# Side-chain replacements in a minibinder against an Acidimicrobiia DNA protection protein

## The starting interface

The starting design was an 88-residue minibinder directed at the DNA starvation/stationary phase protection protein of an Acidimicrobiia bacterium. All structures and binding outcomes described here were predicted by computation rather than measured.

Target sequence: MSESDAAATTEVGGYRLQLTLVDLIDLTLQTQHVRWNLVDEESLRTQLDDFDALVRAGSDSVAGRLRELGVPPDGRIGTAYQDLLFEPLPPGPLDASRALTAFSHRLTQFGRRMSESMQILEESDPESRGVLLALHGEITQWTDRLAVGS

Starting binder sequence: SEQLKKIKKAVDKVAKANSNLPPEKRKILAAEFVLLMLVKKKHGELSDEEFIKDFMVDFFEERGFYNFSVNDPNGRELLEEVKKEVRQ

Predicted starting complex, target first:
Amino acid sequence: MSESDAAATTEVGGYRLQLTLVDLIDLTLQTQHVRWNLVDEESLRTQLDDFDALVRAGSDSVAGRLRELGVPPDGRIGTAYQDLLFEPLPPGPLDASRALTAFSHRLTQFGRRMSESMQILEESDPESRGVLLALHGEITQWTDRLAVGS
Amino acid sequence: SEQLKKIKKAVDKVAKANSNLPPEKRKILAAEFVLLMLVKKKHGELSDEEFIKDFMVDFFEERGFYNFSVNDPNGRELLEEVKKEVRQ
Repeated sequence: MSESDAAATTEVGGYRLQLTLVDLIDLTLQTQHVRWNLVDEESLRTQLDDFDALVRAGSDSVAGRLRELGVPPDGRIGTAYQDLLFEPLPPGPLDASRALTAFSHRLTQFGRRMSESMQILEESDPESRGVLLALHGEITQWTDRLAVGS
Repeated sequence: SEQLKKIKKAVDKVAKANSNLPPEKRKILAAEFVLLMLVKKKHGELSDEEFIKDFMVDFFEERGFYNFSVNDPNGRELLEEVKKEVRQ
């Protein structure tokens, strides 16, 4: 095994975590966008406040793991914009149905990226996978409550 | 291993032919491919050629390589190298 191959394999953990951090920064901004633009939906606003707290905690966990790997977390908006693959959410005003449809689509895309990251890291960086697994579980639980409680 | 190096090189060729990714991102791409392939091999998910082709198509399309084809020369080369690894 060349040292170049080993270095690239080790670097993948940092790359996948930074991608997740980018996605979480996006989710924070999109949560605020939806919250500001909802009409007559106090229950959904409360659920979005819970999601915002979840995403901020997840961002801290991911950034903490990046630091443990010796990779400085990059939380700048310019970096996040360069790596986003997600379609923009619609502008406001938003009723609950439109908000839930757009948000659900975004969360599905995020969940797929997290699942792939966890697969890639399964053998190479199990500790980083563990951080992502915990976050994925919390988001899935929130998503399940959102689908039922709307 | 020597087989994994061949796979990484074949991924690099596919990436060069289908994108403007700089070399450092192509190395990360190749490492991602190998790591994901090995996990799927361990779980028995690459059980025949059709599943390997599906894996390859999904991998590249998810990363924006919409012109990728398993039937192009670089795609065929990669397919054969993956098949050799899965048989081990």

The binder laid its helix 2 across two largely helical stretches of the target, one near the N terminus and the other around residues 116 to 124. Binder Ile28 rested on target Glu11 and Tyr15, and binder Ala31 on target Ala8. Binder Glu32 lay against target Tyr15 and Ile120 and formed a salt bridge with target Arg16. Binder Leu35 spanned both stretches, touching target Thr9, Val12, Ile120 and Ser124, while binder Leu36 covered target Glu116, Gln119 and Ile120.

Further along the helix, the contacts became more polar. Binder Val39 leaned on target Glu122, binder Lys40 and His43 hydrogen-bonded to target Gln119 and Glu122 respectively, and binder Lys42 paired with target Glu123. From helix 3, binder Arg63 formed a salt bridge with target Glu116, close to the like charge of target Arg16.

Each variant was made from the current lead, initially the starting design, and compared with it. All replacements were in the binder.

## The charged contacts of helices 2 and 3

Variant 1 combined S1E, K27I and E32M, and the predicted effect was strongly negative. Binder Ser1 had made no lasting contact, and binder Lys27 had only grazed target Ser4 and Ala8. Methionine at position 32 offered a greasy surface for target Tyr15 and Ile120 but no charge for Arg16. The lost salt bridge was a plausible cause, although the variant could not be placed reliably on the target and the replacements were not separated.

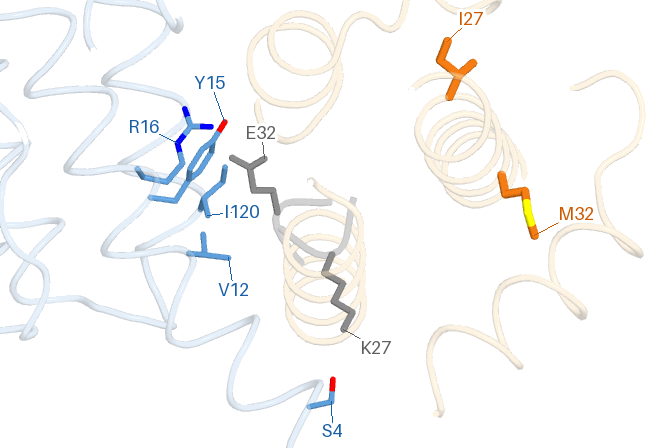
E32M and K27I, overlaid on the earlier pose near target Ser4, Tyr15, Arg16 and Ile120, with old side chains in gray, new ones in orange and target residues in blue. These views use one predicted model apiece and draw its polar contacts as dashes; only those that persist from model to model count as bonds in the text.

Variant 2, carrying K5H and R63H, was predicted to impair binding severely. Binder Lys5, in helix 1, had merely brushed target Met1, whereas binder Arg63 had paired with target Glu116. Histidine is shorter and mostly neutral, so it may have sacrificed more at Glu116 than it gained by easing repulsion from target Arg16. No dependable pose emerged to check this.

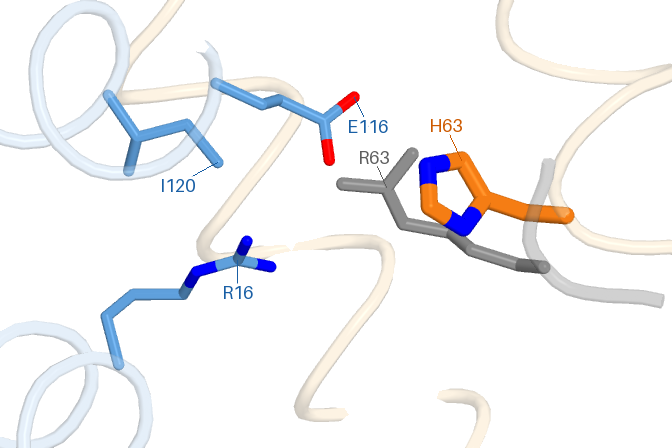
R63H, superimposed on the earlier pose beside target Arg16, Glu116 and Ile120.

With K27Q, A31T and E32Y, variant 3 underperformed in silico by a wide margin. Glutamine removed a peripheral charge, threonine put a branched side chain where binder Ala31 had met target Ala8, and tyrosine replaced the acidic partner of target Arg16 with a bulky ring. Crowding and the loss of charge pairing were both possible reasons why its position on the target was uncertain.

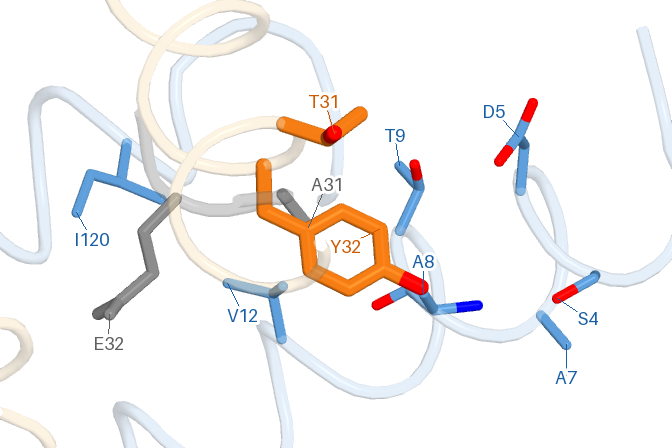
E32Y and A31T, set onto the earlier pose among target Ala8, Thr9, Val12 and Ile120.

K5R and K42N, in variant 4, were expected to hurt binding badly. The first replacement conserved a charge at the margin of the site. The second exchanged the long, positive partner of target Glu123 for a short, neutral amide. That lost pairing seemed the likelier cause, but no well-defined complex was obtained.

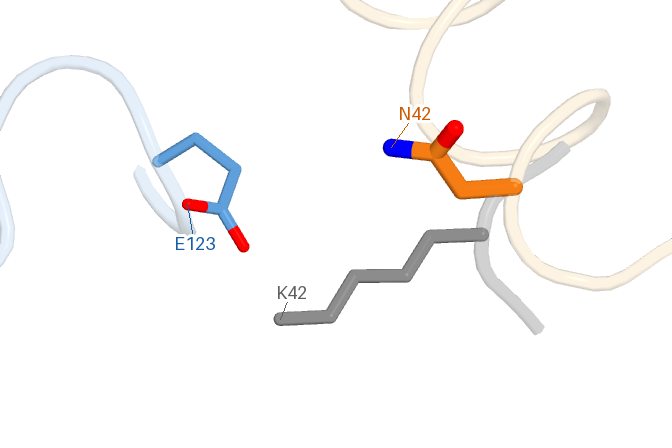
K42N beside target Glu123.

For variant 5, with E32A and E62Q, the predicted effect was again strongly negative, and the binding mode was unresolved. Binder Glu62, in helix 3, had lacked a stable target contact. Alanine at position 32 removed both the charge facing target Arg16 and most of the surface meeting Tyr15 and Ile120. Small, flexible hydrophobic and aromatic substitutes had now all fared poorly, suggesting a need for glutamate, though each came with other changes.

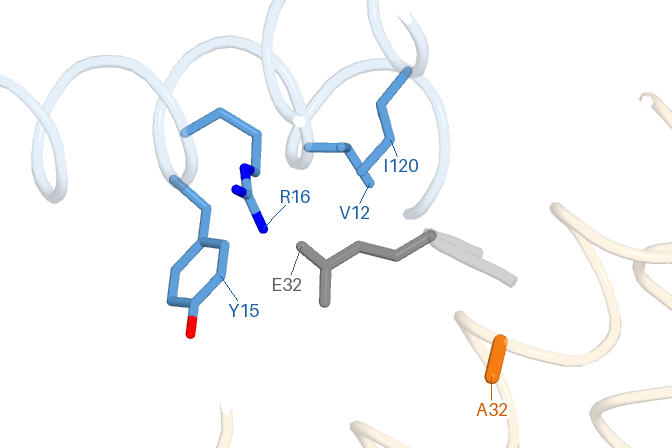
E32A, overlaid on the earlier pose with target Val12, Tyr15, Arg16 and Ile120.

## The hydrophobic face of helix 2 and its flanks

Variant 6 introduced A31L and L35F and was predicted to impair binding greatly. Both replacements enlarged side chains that already touched the target, at Ala8 for binder position 31 and around Thr9, Val12 and Ile120 for position 35. The model found no convincing arrangement, perhaps because the added bulk held helix 2 away from the surface.

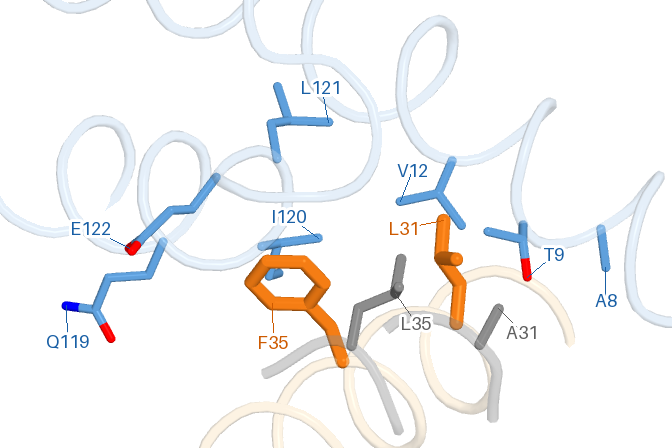
L35F and A31L, superimposed on the earlier pose near target Ala8, Thr9, Val12 and Ile120.

Variant 7, which paired K5R with R63Y, also underperformed heavily in silico and had no trustworthy pose. Tyrosine can donate a hydrogen bond but cannot reproduce the salt bridge from binder Arg63 to target Glu116. This agreed with the histidine result, although both variants also altered binder Lys5, whose contribution could not be excluded.

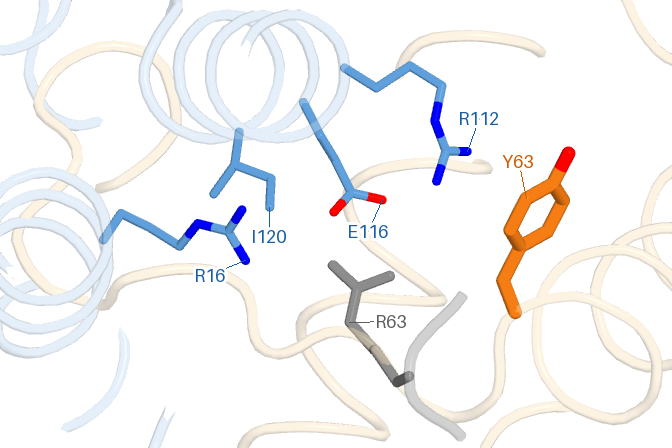
R63Y, placed on the earlier pose near target Arg16, Arg112 and Glu116.

L4E, K5E and V39A made up variant 8 and were expected to hurt binding, though less drastically. Binder Leu4 had no persistent target contact and binder Lys5 only a slight one, while alanine trimmed the side chain resting on target Glu122. The new glutamates might have disturbed helix 1 or been repelled by the acidic target. With the pose undetermined, no single replacement could be blamed.

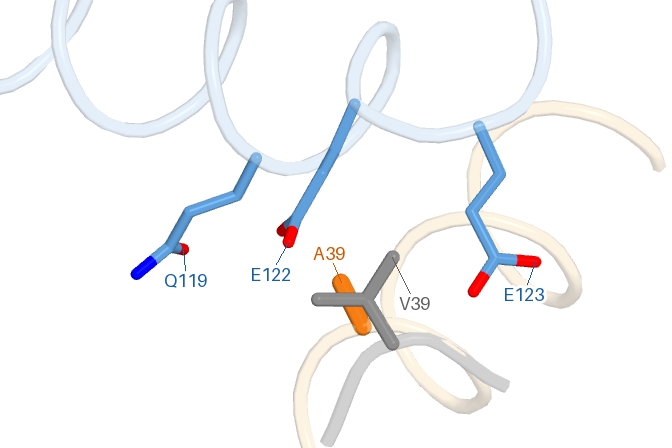
V39A near target Gln119, Glu122 and Glu123.

In variant 9, I28V and E62Q had a large negative predicted effect. Valine is one carbon shorter than isoleucine and may have covered target Glu11 and Tyr15 less fully, while glutamine neutralized a binder residue with no regular partner. The complex was poorly defined, and the earlier contacts did not readily explain so large a loss.

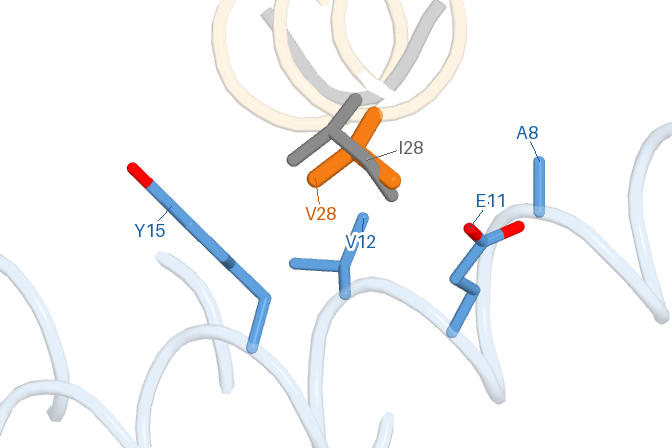
I28V beside target Ala8, Glu11, Val12 and Tyr15.

Variant 10 combined I28V with L36K and was predicted to impair binding sharply. Besides shortening the contact with target Tyr15, it put a charge where binder Leu36 had covered target Glu116, Gln119 and Ile120. Lysine might in principle pair with Glu116, but burying it against Ile120 would probably be costly. No credible pose resulted, and the starting design remained the current lead.

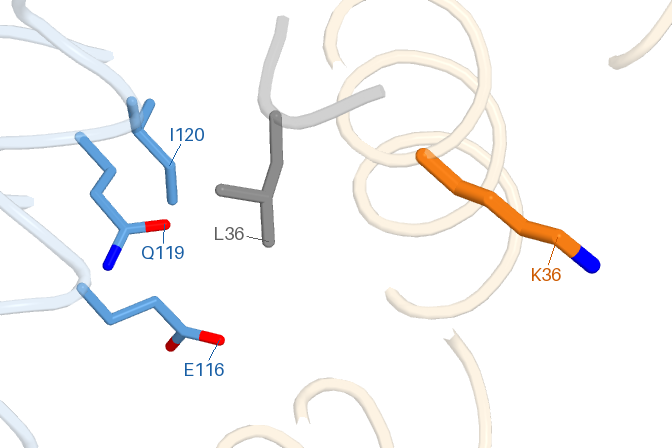
L36K, overlaid on the earlier pose with target Glu116, Gln119 and Ile120.

## The Gln119 and Tyr15 sides of the site

Variant 11 carried A17I, V39A and D48T and outperformed the current lead in silico. Neither binder position 17, in helix 1, nor position 48, in a loop, held a steady target contact before or after. At position 39, valine had touched target Glu122, whereas alanine lay against target Gln119. Binder Lys42 also gained a salt bridge with target Glu122, and binder Glu45 a hydrogen bond to target Gln119.

The smaller side chain may have let this end of helix 2 settle differently, and D48T removed a negative charge from a binder facing an acidic surface. V39A had also been present in variant 8, however, so it did not ensure a gain. All three replacements were carried forward in the new current lead.

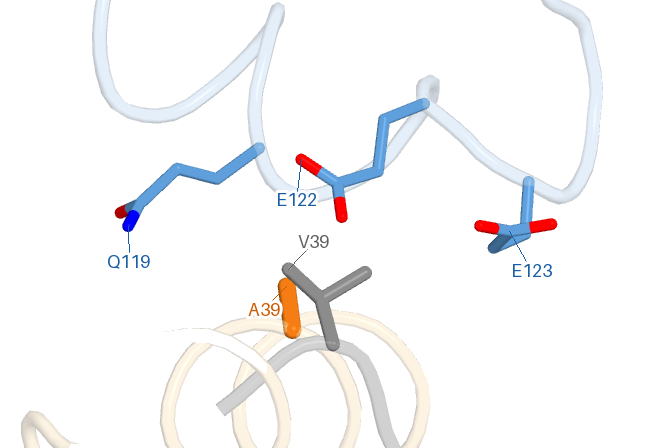
V39A with target Gln119, Glu122 and Glu123.

E32R, A39V and R63A, in variant 12, were expected to hurt binding severely. In the current lead, binder Glu32 touched target Val12, Tyr15 and Ile120 and paired with Arg16, so arginine would turn an attraction into a repulsion. Alanine at position 63 removed the partner of target Glu116, and valine restored the original bulk at position 39. The charge changes seemed the likelier causes, but the variant could not be positioned with confidence.

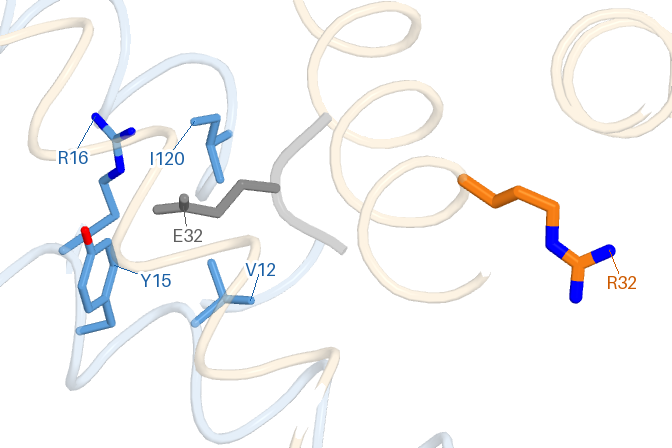
E32R, superimposed on the earlier pose beside target Val12, Tyr15, Arg16 and Ile120.

The predicted effect of L29D and A39R, in variant 13, was strongly negative, with no reliable docking geometry. Binder Leu29 had only skimmed target Tyr15, but aspartate is poor at both hydrophobic packing and supporting a helix. Arginine at position 39 might have suited the nearby target Glu122 and Glu123 in charge, yet may have been too large for the space alanine occupied against Gln119.

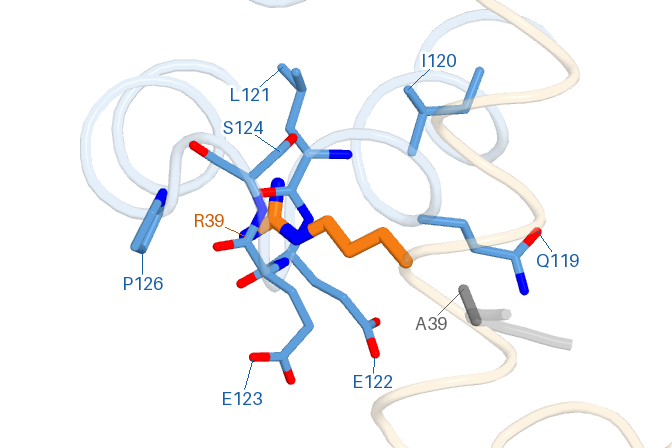
A39R, set onto the earlier pose among target Gln119, Glu122, Glu123 and Ser124.

Variant 14, with L29K and E45R, fell far below the current lead in silico and lacked a clear binding mode. Arginine replaced the binder loop glutamate that hydrogen-bonded to target Gln119. Both an acid and a base at position 29 had now accompanied large losses, hinting that it needed to stay nonpolar, possibly for the binder's own packing.

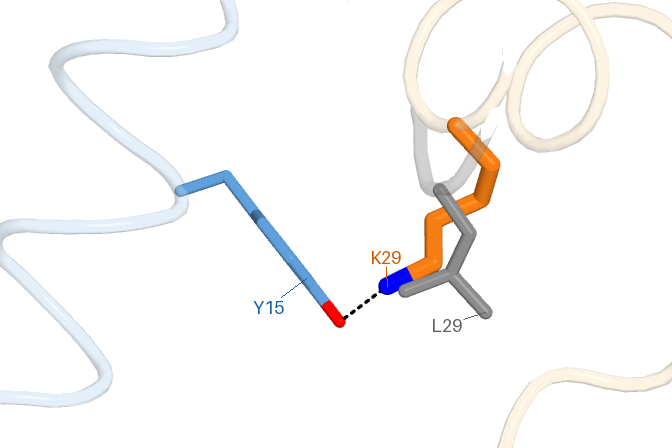
L29K near target Tyr15.

Variant 15 brought together A31K and F59L and was predicted to impair binding substantially. Binder Ala31 had only lightly touched target Val12 in the current lead, but lysine, like threonine and leucine before it, may have been too large there. Binder Phe59, in helix 3, had no regular target contact, so any effect of shrinking it was probably internal. The pose was too uncertain to distinguish these explanations.

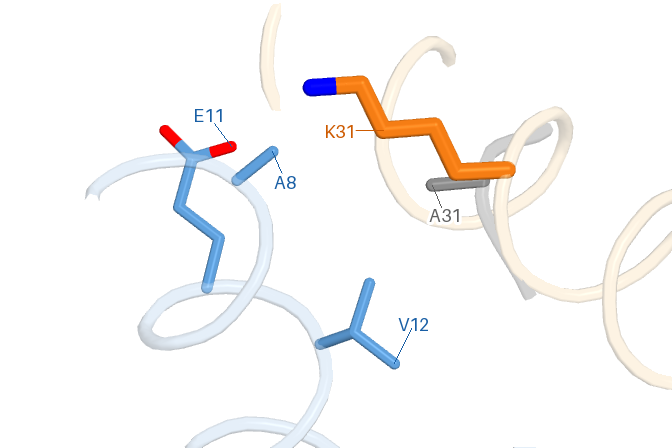
A31K beside target Ala8, Glu11 and Val12.

For variant 16, with K9R and L29I, the predicted effect was strongly positive. Binder position 9 made no stable target contact as either lysine or arginine, and isoleucine at position 29 gave up the faint contact with target Tyr15. Elsewhere, binder Lys8 gained a salt bridge with target Asp5, and binder Leu35 regained its contact with target Thr9. The bridge from binder Lys42 to target Glu122 was lost.

The replaced residues' own contacts did not explain the gain. These conservative changes may have subtly adjusted helices 1 and 2, but neither was tested alone. Both were kept.

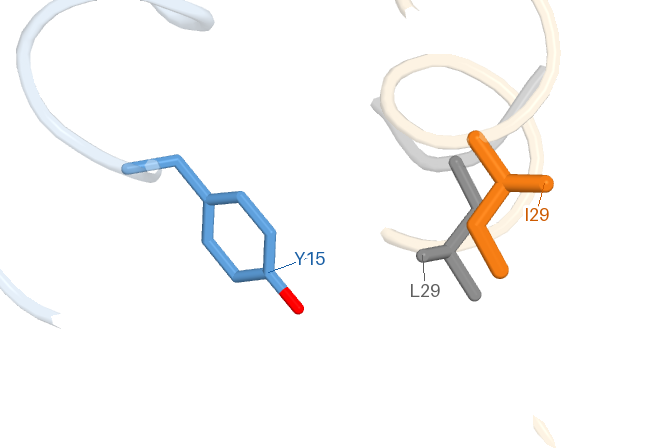
L29I near target Tyr15.

## The resulting design and the preferences of the site

Variant 16 was the best design overall. It carried K9R, A17I, L29I, V39A and D48T, far outperformed the starting design in silico, and had a confidently predicted interface.

Final binder sequence: SEQLKKIKRAVDKVAKINSNLPPEKRKIIAAEFVLLMLAKKKHGELSTEEFIKDFMVDFFEERGFYNFSVNDPNGRELLEEVKKEVRQ

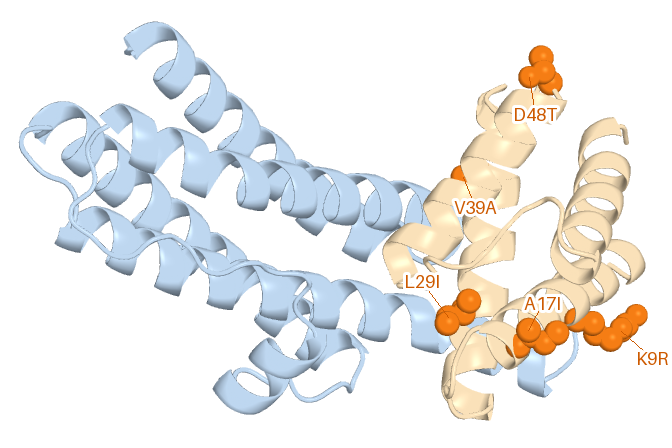
The whole final complex, with the target in pale blue, the binder in pale orange and side chains that differ from the start as orange spheres.

Of the replaced residues, only binder Ala39 steadily touched the target, at Gln119 and Glu122. The model also showed binder Glu62 paired with target Arg112, and binder Glu24 near the like charge of target Glu11. Because every variant contained several replacements, the preferences of individual positions remained inferences.

The predictions favored a closely fitted center on helix 2: binder Ile28 on target Tyr15, a small Ala31 on target Ala8, and leucines at positions 35 and 36 over target Val12 and Ile120. Around it they favored complementary charges, with binder Glu32 facing target Arg16, Arg63 facing target Glu116, Lys42 facing target Glu123, Lys8 facing target Asp5 and Glu62 facing target Arg112. Binder Lys40, His43 and Glu45 supplied hydrogen bonds to target Gln119 and Glu122, beside a small residue at position 39.

The changes to avoid, on these predictions, were removing or reversing the charges at binder positions 32, 42 and 63, enlarging positions 31 and 35, shortening Ile28, and placing a charge at positions 29, 36 or 39. The favored designs kept the central side chains intact and changed the residues around them.